# Designing a minibinder against an ArsR family regulator

A tyrosine stood out at this site, projecting from a target helix with a ring to lean against and a hydroxyl for hydrogen bonding. The target was an ArsR family transcriptional regulator from Eubacteriales, and the binder was a three-helix protein of 68 residues. All structures and binding effects here were computed and would need experimental confirmation.

Target sequence: MADKEFLLYLQECFDRCKPIFIALGDEVRLAIITALARTALTGPPPDPSHPKGLSVKEITNTTRLSRPAISHHLKILKNAGLVDSVQTGTSNIYHLTFDPSIEMLYKLSAALYEIRKESEAAAPFAPAEKFIV

Starting binder: SMSPEEREELKAEVRELIDLARERIERGEMTRGEAINIHVILAVLAFRAGDPDLIRQADELFELIERQ

Modelled complex:
Amino acid sequence: MADKEFLLYLQECFDRCKPIFIALGDEVRLAIITALARTALTGPPPDPSHPKGLSVKEITNTTRLSRPAISHHLKILKNAGLVDSVQTGTSNIYHLTFDPSIEMLYKLSAALYEIRKESEAAAPFAPAEKFIV
Amino acid sequence: SMSPEEREELKAEVRELIDLARERIERGEMTRGEAINIHVILAVLAFRAGDPDLIRQADELFELIERQ
């Protein structure tokens, strides 16, 4: 149900998520996030004292970018609240993080899911190819 | 902007990651916070890949998480 109160709520969620969408608007940062997501999913469950993540060297090898470029992008992702680091020996290990911004993204995702479900029930449309560009 | 080759590579990777996430959530191998974090990231990645089927599959993770 898309009444006025819900639409204002959706707008607020989007506005509060805007810094995250800006941080993820770069293909390099998308590649870094993708590599970190794969690492989080391809092994034992994370341990807070040993978070699953990647060093700058490992991210460099995965993304095929220079180390200074990777470090710059990691700083941007960290400042946006999407990654954090833990020092292990002489290496900083970067991992996806759970901070309050993720809760707001989830609320936005939930709101968009409800809109999609309502739209499909009322009037199924042609494939959404036009919406993806 | 992403080249056609880069887009196809992203699609293939996102598809695999969604499958992995679905399996781990179904098996109870992720906390709610971890599952939420991964779901949101995968939804953004699916949207950037521009694949309607992947977007739908990522959205279905929301439903799966809420059933847990």

Initially, the binder's first helix lay along target T34, R38 and L41, its second reached the hydrophobic surface around target L24, I33 and L105, and its third covered target Y106 and Y113. Every replacement below was made in the binder. Each variant was compared with the reference, meaning the best design up to that point.

## 1. L10F + L17A + I36F

With L10F + L17A + I36F, predicted affinity fell sharply. Binder L17 had rested against target R38 and L41, which alanine only grazed. F10 reached target L30, and F36 met target Y106 as isoleucine had. Elsewhere, binder N37 lost its hydrogen bond to the backbone of target T97. Shortening L17 plausibly removed useful hydrophobic cover, but either new ring could also have contributed.

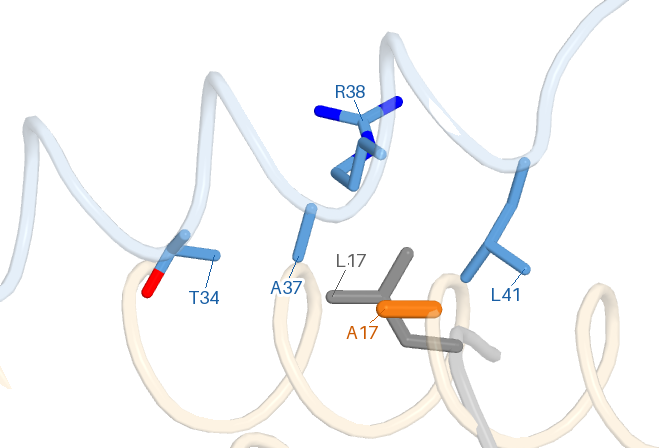
L17A near target T34, A37, R38 and L41, with the old side chain gray, the new one orange and target residues blue. In every panel, a dashed line is a polar contact in that particular model; a bond that most other predictions lack is treated as absent in the text.

## 2. I38M + E63K

I38M + E63K left modelled binding about level with the reference. Methionine covered target A37 and L41 just as isoleucine had. Lysine kept the hydrogen bond from binder position 63 to target Y113 and also lay against that residue. Preserving these interactions may explain why even a charge reversal was tolerated. The starting design remained the reference.

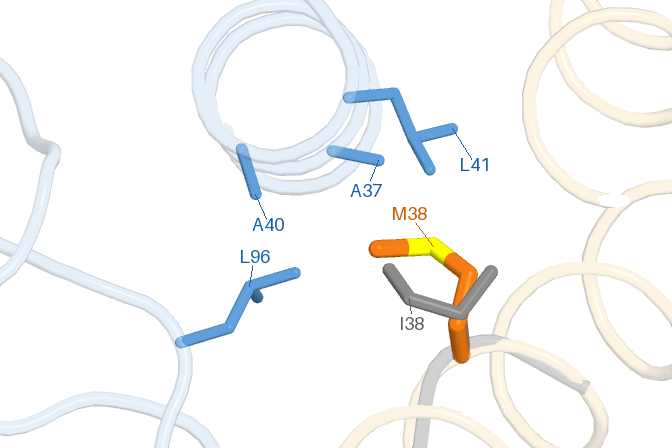
I38M beside target A37, A40, L41 and L96.

## 3. R48G

Carrying R48G, the design was probably a weaker binder. The arginine had formed a hydrogen bond to the backbone of target L24, a salt bridge with target E27 and a nonpolar contact with target L30. Glycine kept none of these. It also tends to destabilize helices, so the cost could have come from lost contact, a looser second helix, or both.

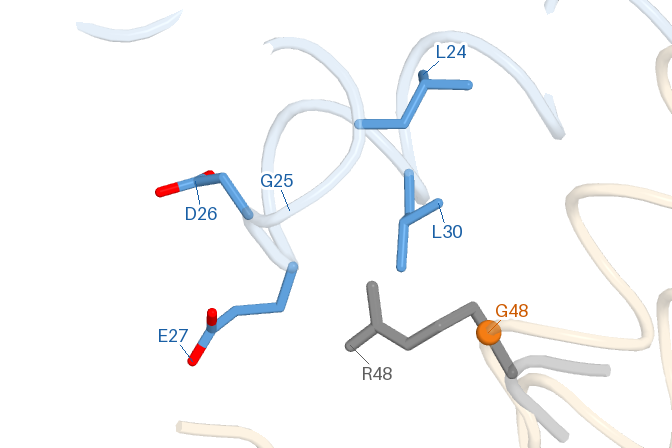
R48G beside target L24, G25, D26, E27 and L30.

## 4. I36W + F47Y + D59Y

After I36W + F47Y + D59Y, expected affinity dropped a long way. W36 still met target Y106, while Y47 only brushed the target's C-terminal tail, where phenylalanine had made no lasting contact. Y59 stayed against target Y113 but gave up the aspartate's salt bridge with target R116. That lost charge pair and the extra bulk at 36 were both plausible causes, though this variant could not separate the replacements.

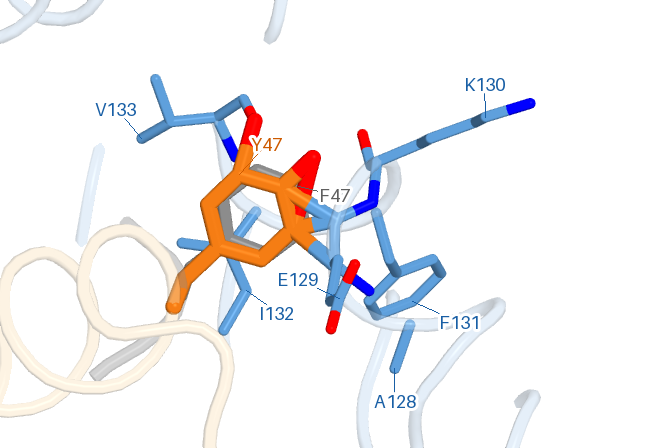
F47Y near the target's tail, from A128 to V133.

## 5. V40A + V44A

V40A + V44A improved computed binding over the reference. Binder V40 had touched target L105, whereas A40 touched both L105 and Y106. Position 44 switched from target L24 to L105, and binder L17 gained target T34, although some contacts elsewhere disappeared.

Smaller side chains may have let the second helix settle more comfortably against the target's helix, and alanine also favors helical structure more than valine does. The pair was carried forward as the new reference.

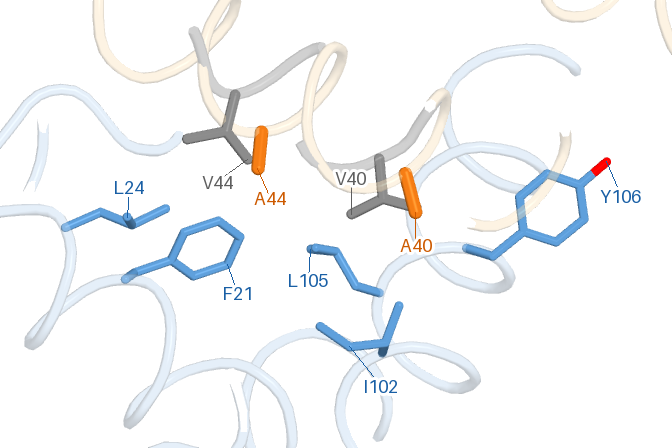
V40A and V44A among target F21, L24, I102, L105 and Y106.

## 6. R48A

Carrying R48A, the binder was predicted to be about as strong as the reference. In this background, binder R48 had hydrogen bonded to the backbone of target L24 and G25, with no salt bridge to E27. Alanine lost those bonds but kept the contact with target L30. Set beside R48G, this suggested that nonpolar contact or helix stability mattered more than the charged tip, although the backgrounds differed. R48 was retained.

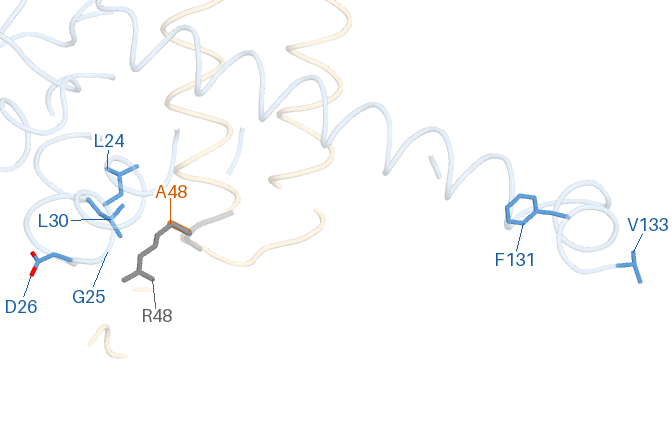
R48A near target L24, G25, D26, L30, F131 and V133.

## 7. F47Y

With F47Y alone, predicted affinity increased. Phenylalanine had only skimmed target L112, F131 and I132. Tyrosine settled against L112 and hydrogen bonded to target R116, while binder I41 picked up target L96. The added hydroxyl probably helped hold the ring in a useful position.

This became the reference. The same replacement had appeared in variant 4, where different companions and a different background came with a very different result.

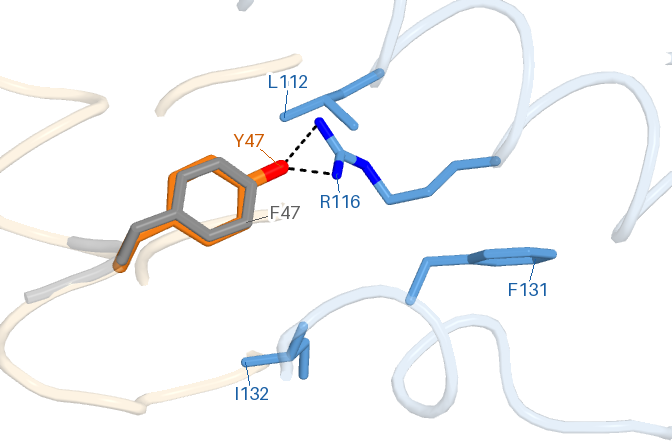
F47Y beside target L112, R116, F131 and I132.

## 8. A43V + E66D

A43V + E66D weakened modelled binding. Valine made fuller contact with target S109 than alanine had. Aspartate, one methylene shorter than glutamate, lost the hydrogen bond from binder position 66 to target Y106. Keeping the charge without the reach may have been insufficient, though valine could also have crowded the helix.

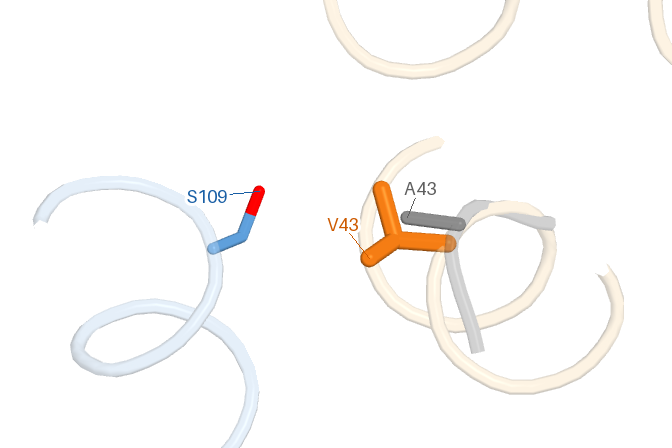
A43V next to target S109.

## 9. E6Q

Carrying E6Q, the design was probably no different in affinity from the reference. Binder E6 had sat close to the similarly charged target E27, and glutamine replaced that repulsion with a hydrogen bond and side-chain contact. The contacts did not explain the lack of benefit, though water may have screened the charges at this edge. E6 stayed.

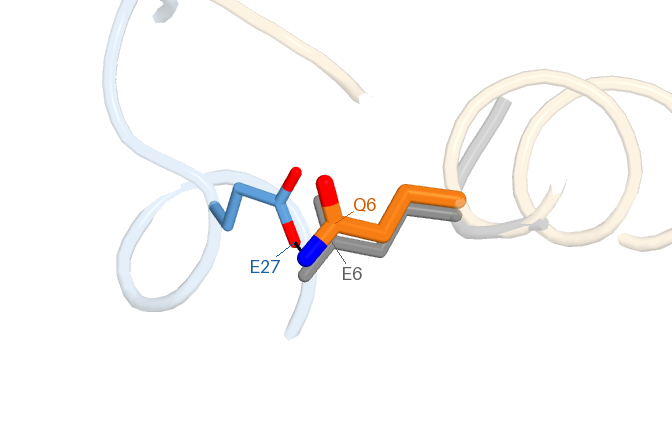
E6Q next to target E27.

## 10. I38F + H39S + I65W

Following I38F + H39S + I65W, expected affinity decreased. F38 added target A40 to the existing contacts with A37 and L41. Serine scarcely reached target Y106, which histidine had rested against, and W65 lost the isoleucine's faint contact with it. Binder M30, I41 and Y47 also parted from target L41, L96 and L112, respectively. Less cover on Y106 and a fit disturbed by larger rings were both possible explanations.

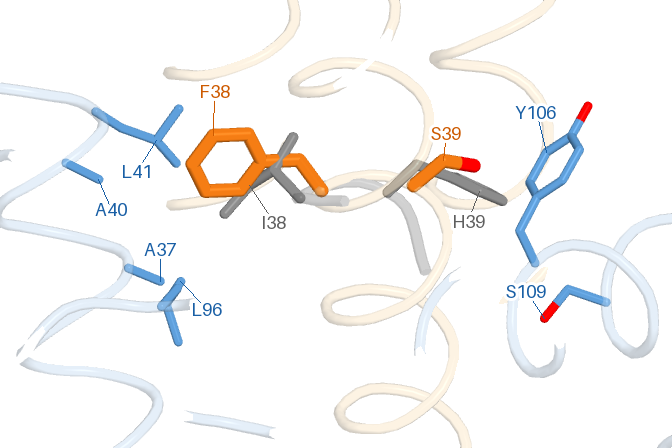
I38F and H39S near target A37, A40, L41, L96, Y106 and S109.

## 11. A43G + A44L

A43G + A44L made computed binding poorer than the reference's. Glycine gave up a light touch on target S109. Leucine reached target F21 and L24 as well as L105, but binder A40 lost target Y106 and binder Y47 lost target L112. The larger side chain may have propped the helix away, consistent with variant 5, while glycine may have loosened it. Extra hydrophobic contact did not ensure a better prediction.

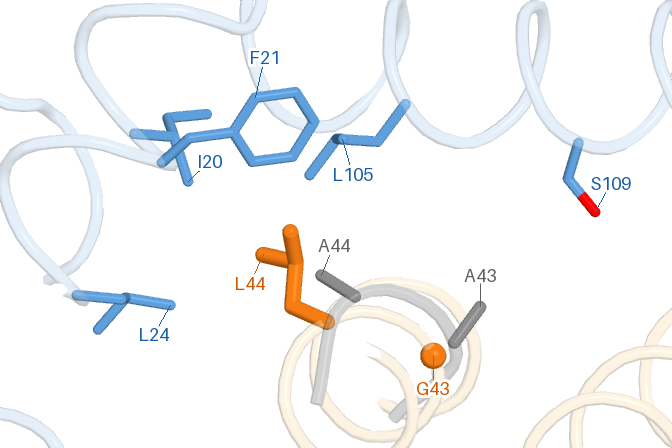
A44L and A43G near target I20, F21, L24, L105 and S109.

## 12. A35Q + N37T + Y47S

Carrying A35Q + N37T + Y47S, the design was probably a stronger binder. Position 35 made no lasting target contact before or after. Threonine kept target I102 but let go of F98, which binder I36 now touched, and binder E29 gained target P45. Serine abandoned the tyrosine's contacts with target L112 and R116.

The contacts did not clearly account for the gain, and no single replacement could be credited. Y47 had helped earlier but was dispensable in this combination. All three were carried into the new reference.

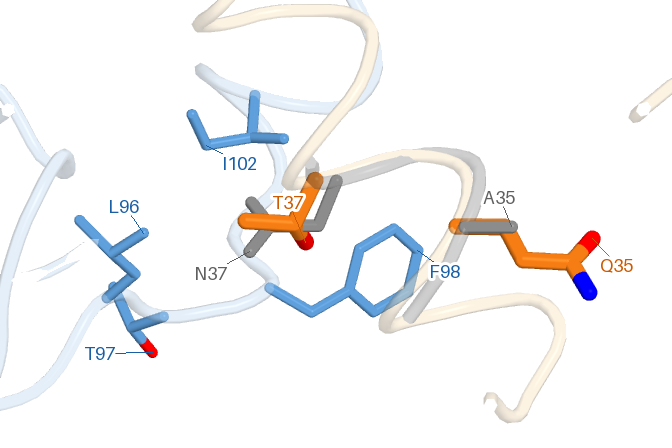
N37T and A35Q near target L96, T97, F98 and I102.

## 13. E13W

With E13W, predicted affinity stayed about where it was. Glutamate had touched target T34 and formed a salt bridge with target R38. Tryptophan lost the bridge but spread across target A31 and T34. New nonpolar contact may have offset the lost charge pair, particularly as binder E16 still paired with R38. The reference was unchanged.

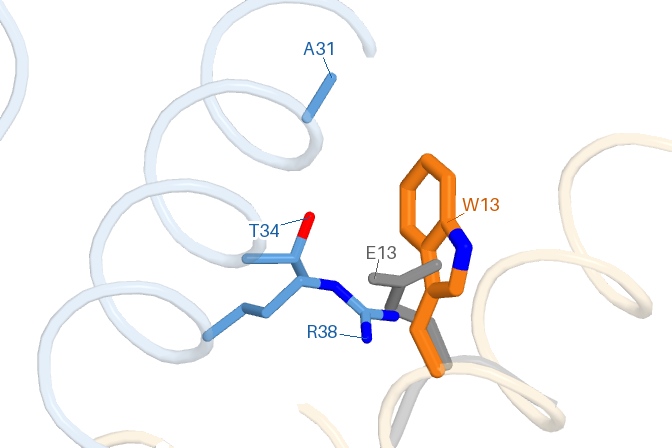
E13W beside target A31, T34 and R38.

## 14. A40V + F62R

A40V + F62R reduced modelled binding. The restored valine added target I102 to its contacts. Binder F62 had spanned target Y106, A110 and Y113, whereas arginine lost Y113 and brought a charge to a largely nonpolar patch. Losing the ring was a plausible cost, but so was reversing part of variant 5.

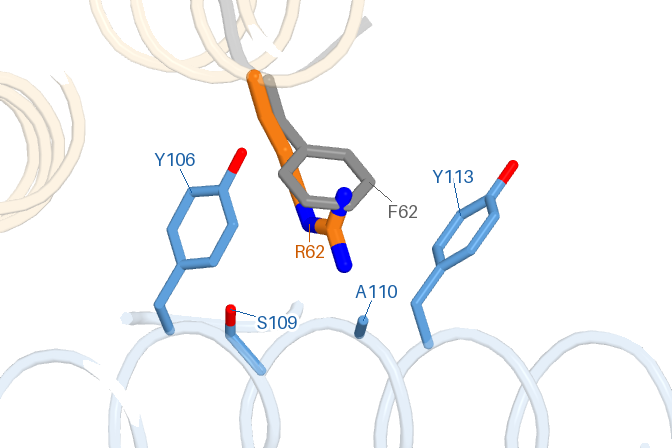
F62R beside target Y106, S109, A110 and Y113.

## 15. M2Y + E66F

Carrying M2Y + E66F, the binder was expected to be much weaker. Y2 leaned on target E27, which methionine had only brushed. F66 met target A110 but could not keep the glutamate's hydrogen bond to target Y106, and binder L17 slipped off target T34 and A37. As in variant 8, losing that bond accompanied a poorer prediction, although neither variant isolated it.

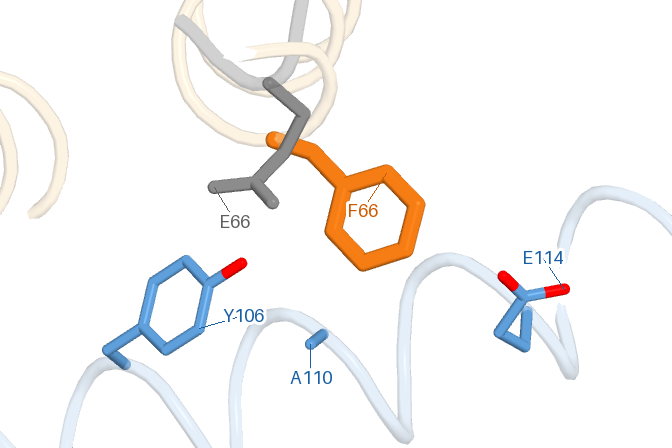
E66F near target Y106, A110 and E114.

## 16. M30K + P52E + R56G

After M30K + P52E + R56G, computed affinity held roughly steady. Lysine exchanged the methionine's contact with target L41 for a hydrogen bond to the backbone of target A40. Binder L17 and R24 also lost nonpolar contact with L41, so that patch tolerated some rearrangement. Binder P52 had just grazed target E129, and neither E52 nor either residue at 56 engaged the target, which may explain their tolerance. These replacements were not kept.

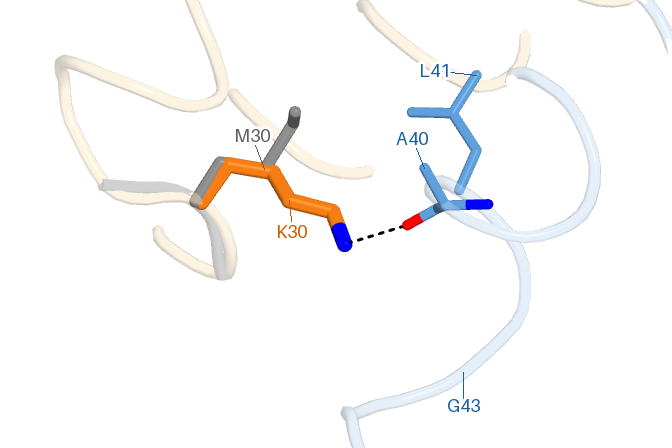
M30K near target A40, L41 and G43.

## The resulting design

Variant 12 was the best overall, differing from the start by A35Q + N37T + V40A + V44A + F47S. Its predicted binding was far better than the starting design's, and its interface was modelled with confidence.

Final binder: SMSPEEREELKAEVRELIDLARERIERGEMTRGEQITIHAILAALASRAGDPDLIRQADELFELIERQ

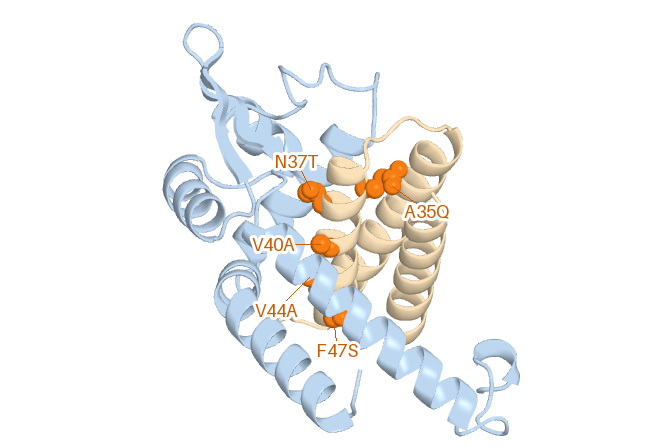
The final complex, with the target pale blue, the binder pale orange and side chains that differ from the start as orange spheres.

## What the predictions favored at this site

The predictions favored a close-fitting second helix, with alanines at binder 40 and 44 near target L105 and hydrophobic I36, I38, I41 and L45 around them. Target Y106 was surrounded by binder I36, H39, A40 and F62, with E66 long enough to hydrogen bond to it. The F62 ring also covered target Y113, and binder D59 paired with target R116. On the other side, the nonpolar side chains of binder L17, L20 and A21 covered target L41, while acidic E13 and E16 met target R38.

Binder positions 6, 13, 30 and 63 accepted quite different chemistry. Position 48 tolerated alanine, and position 47 did well as tyrosine or, in combination, as serine.

The predictions argued against glycine at 48. They also disfavored combinations that enlarged 40, 43 or 44, put aromatic rings at 36 or 38, shortened L17 or H39, or replaced D59, F62 or E66. Those warnings came from replacements made together, so each remained uncertain on its own.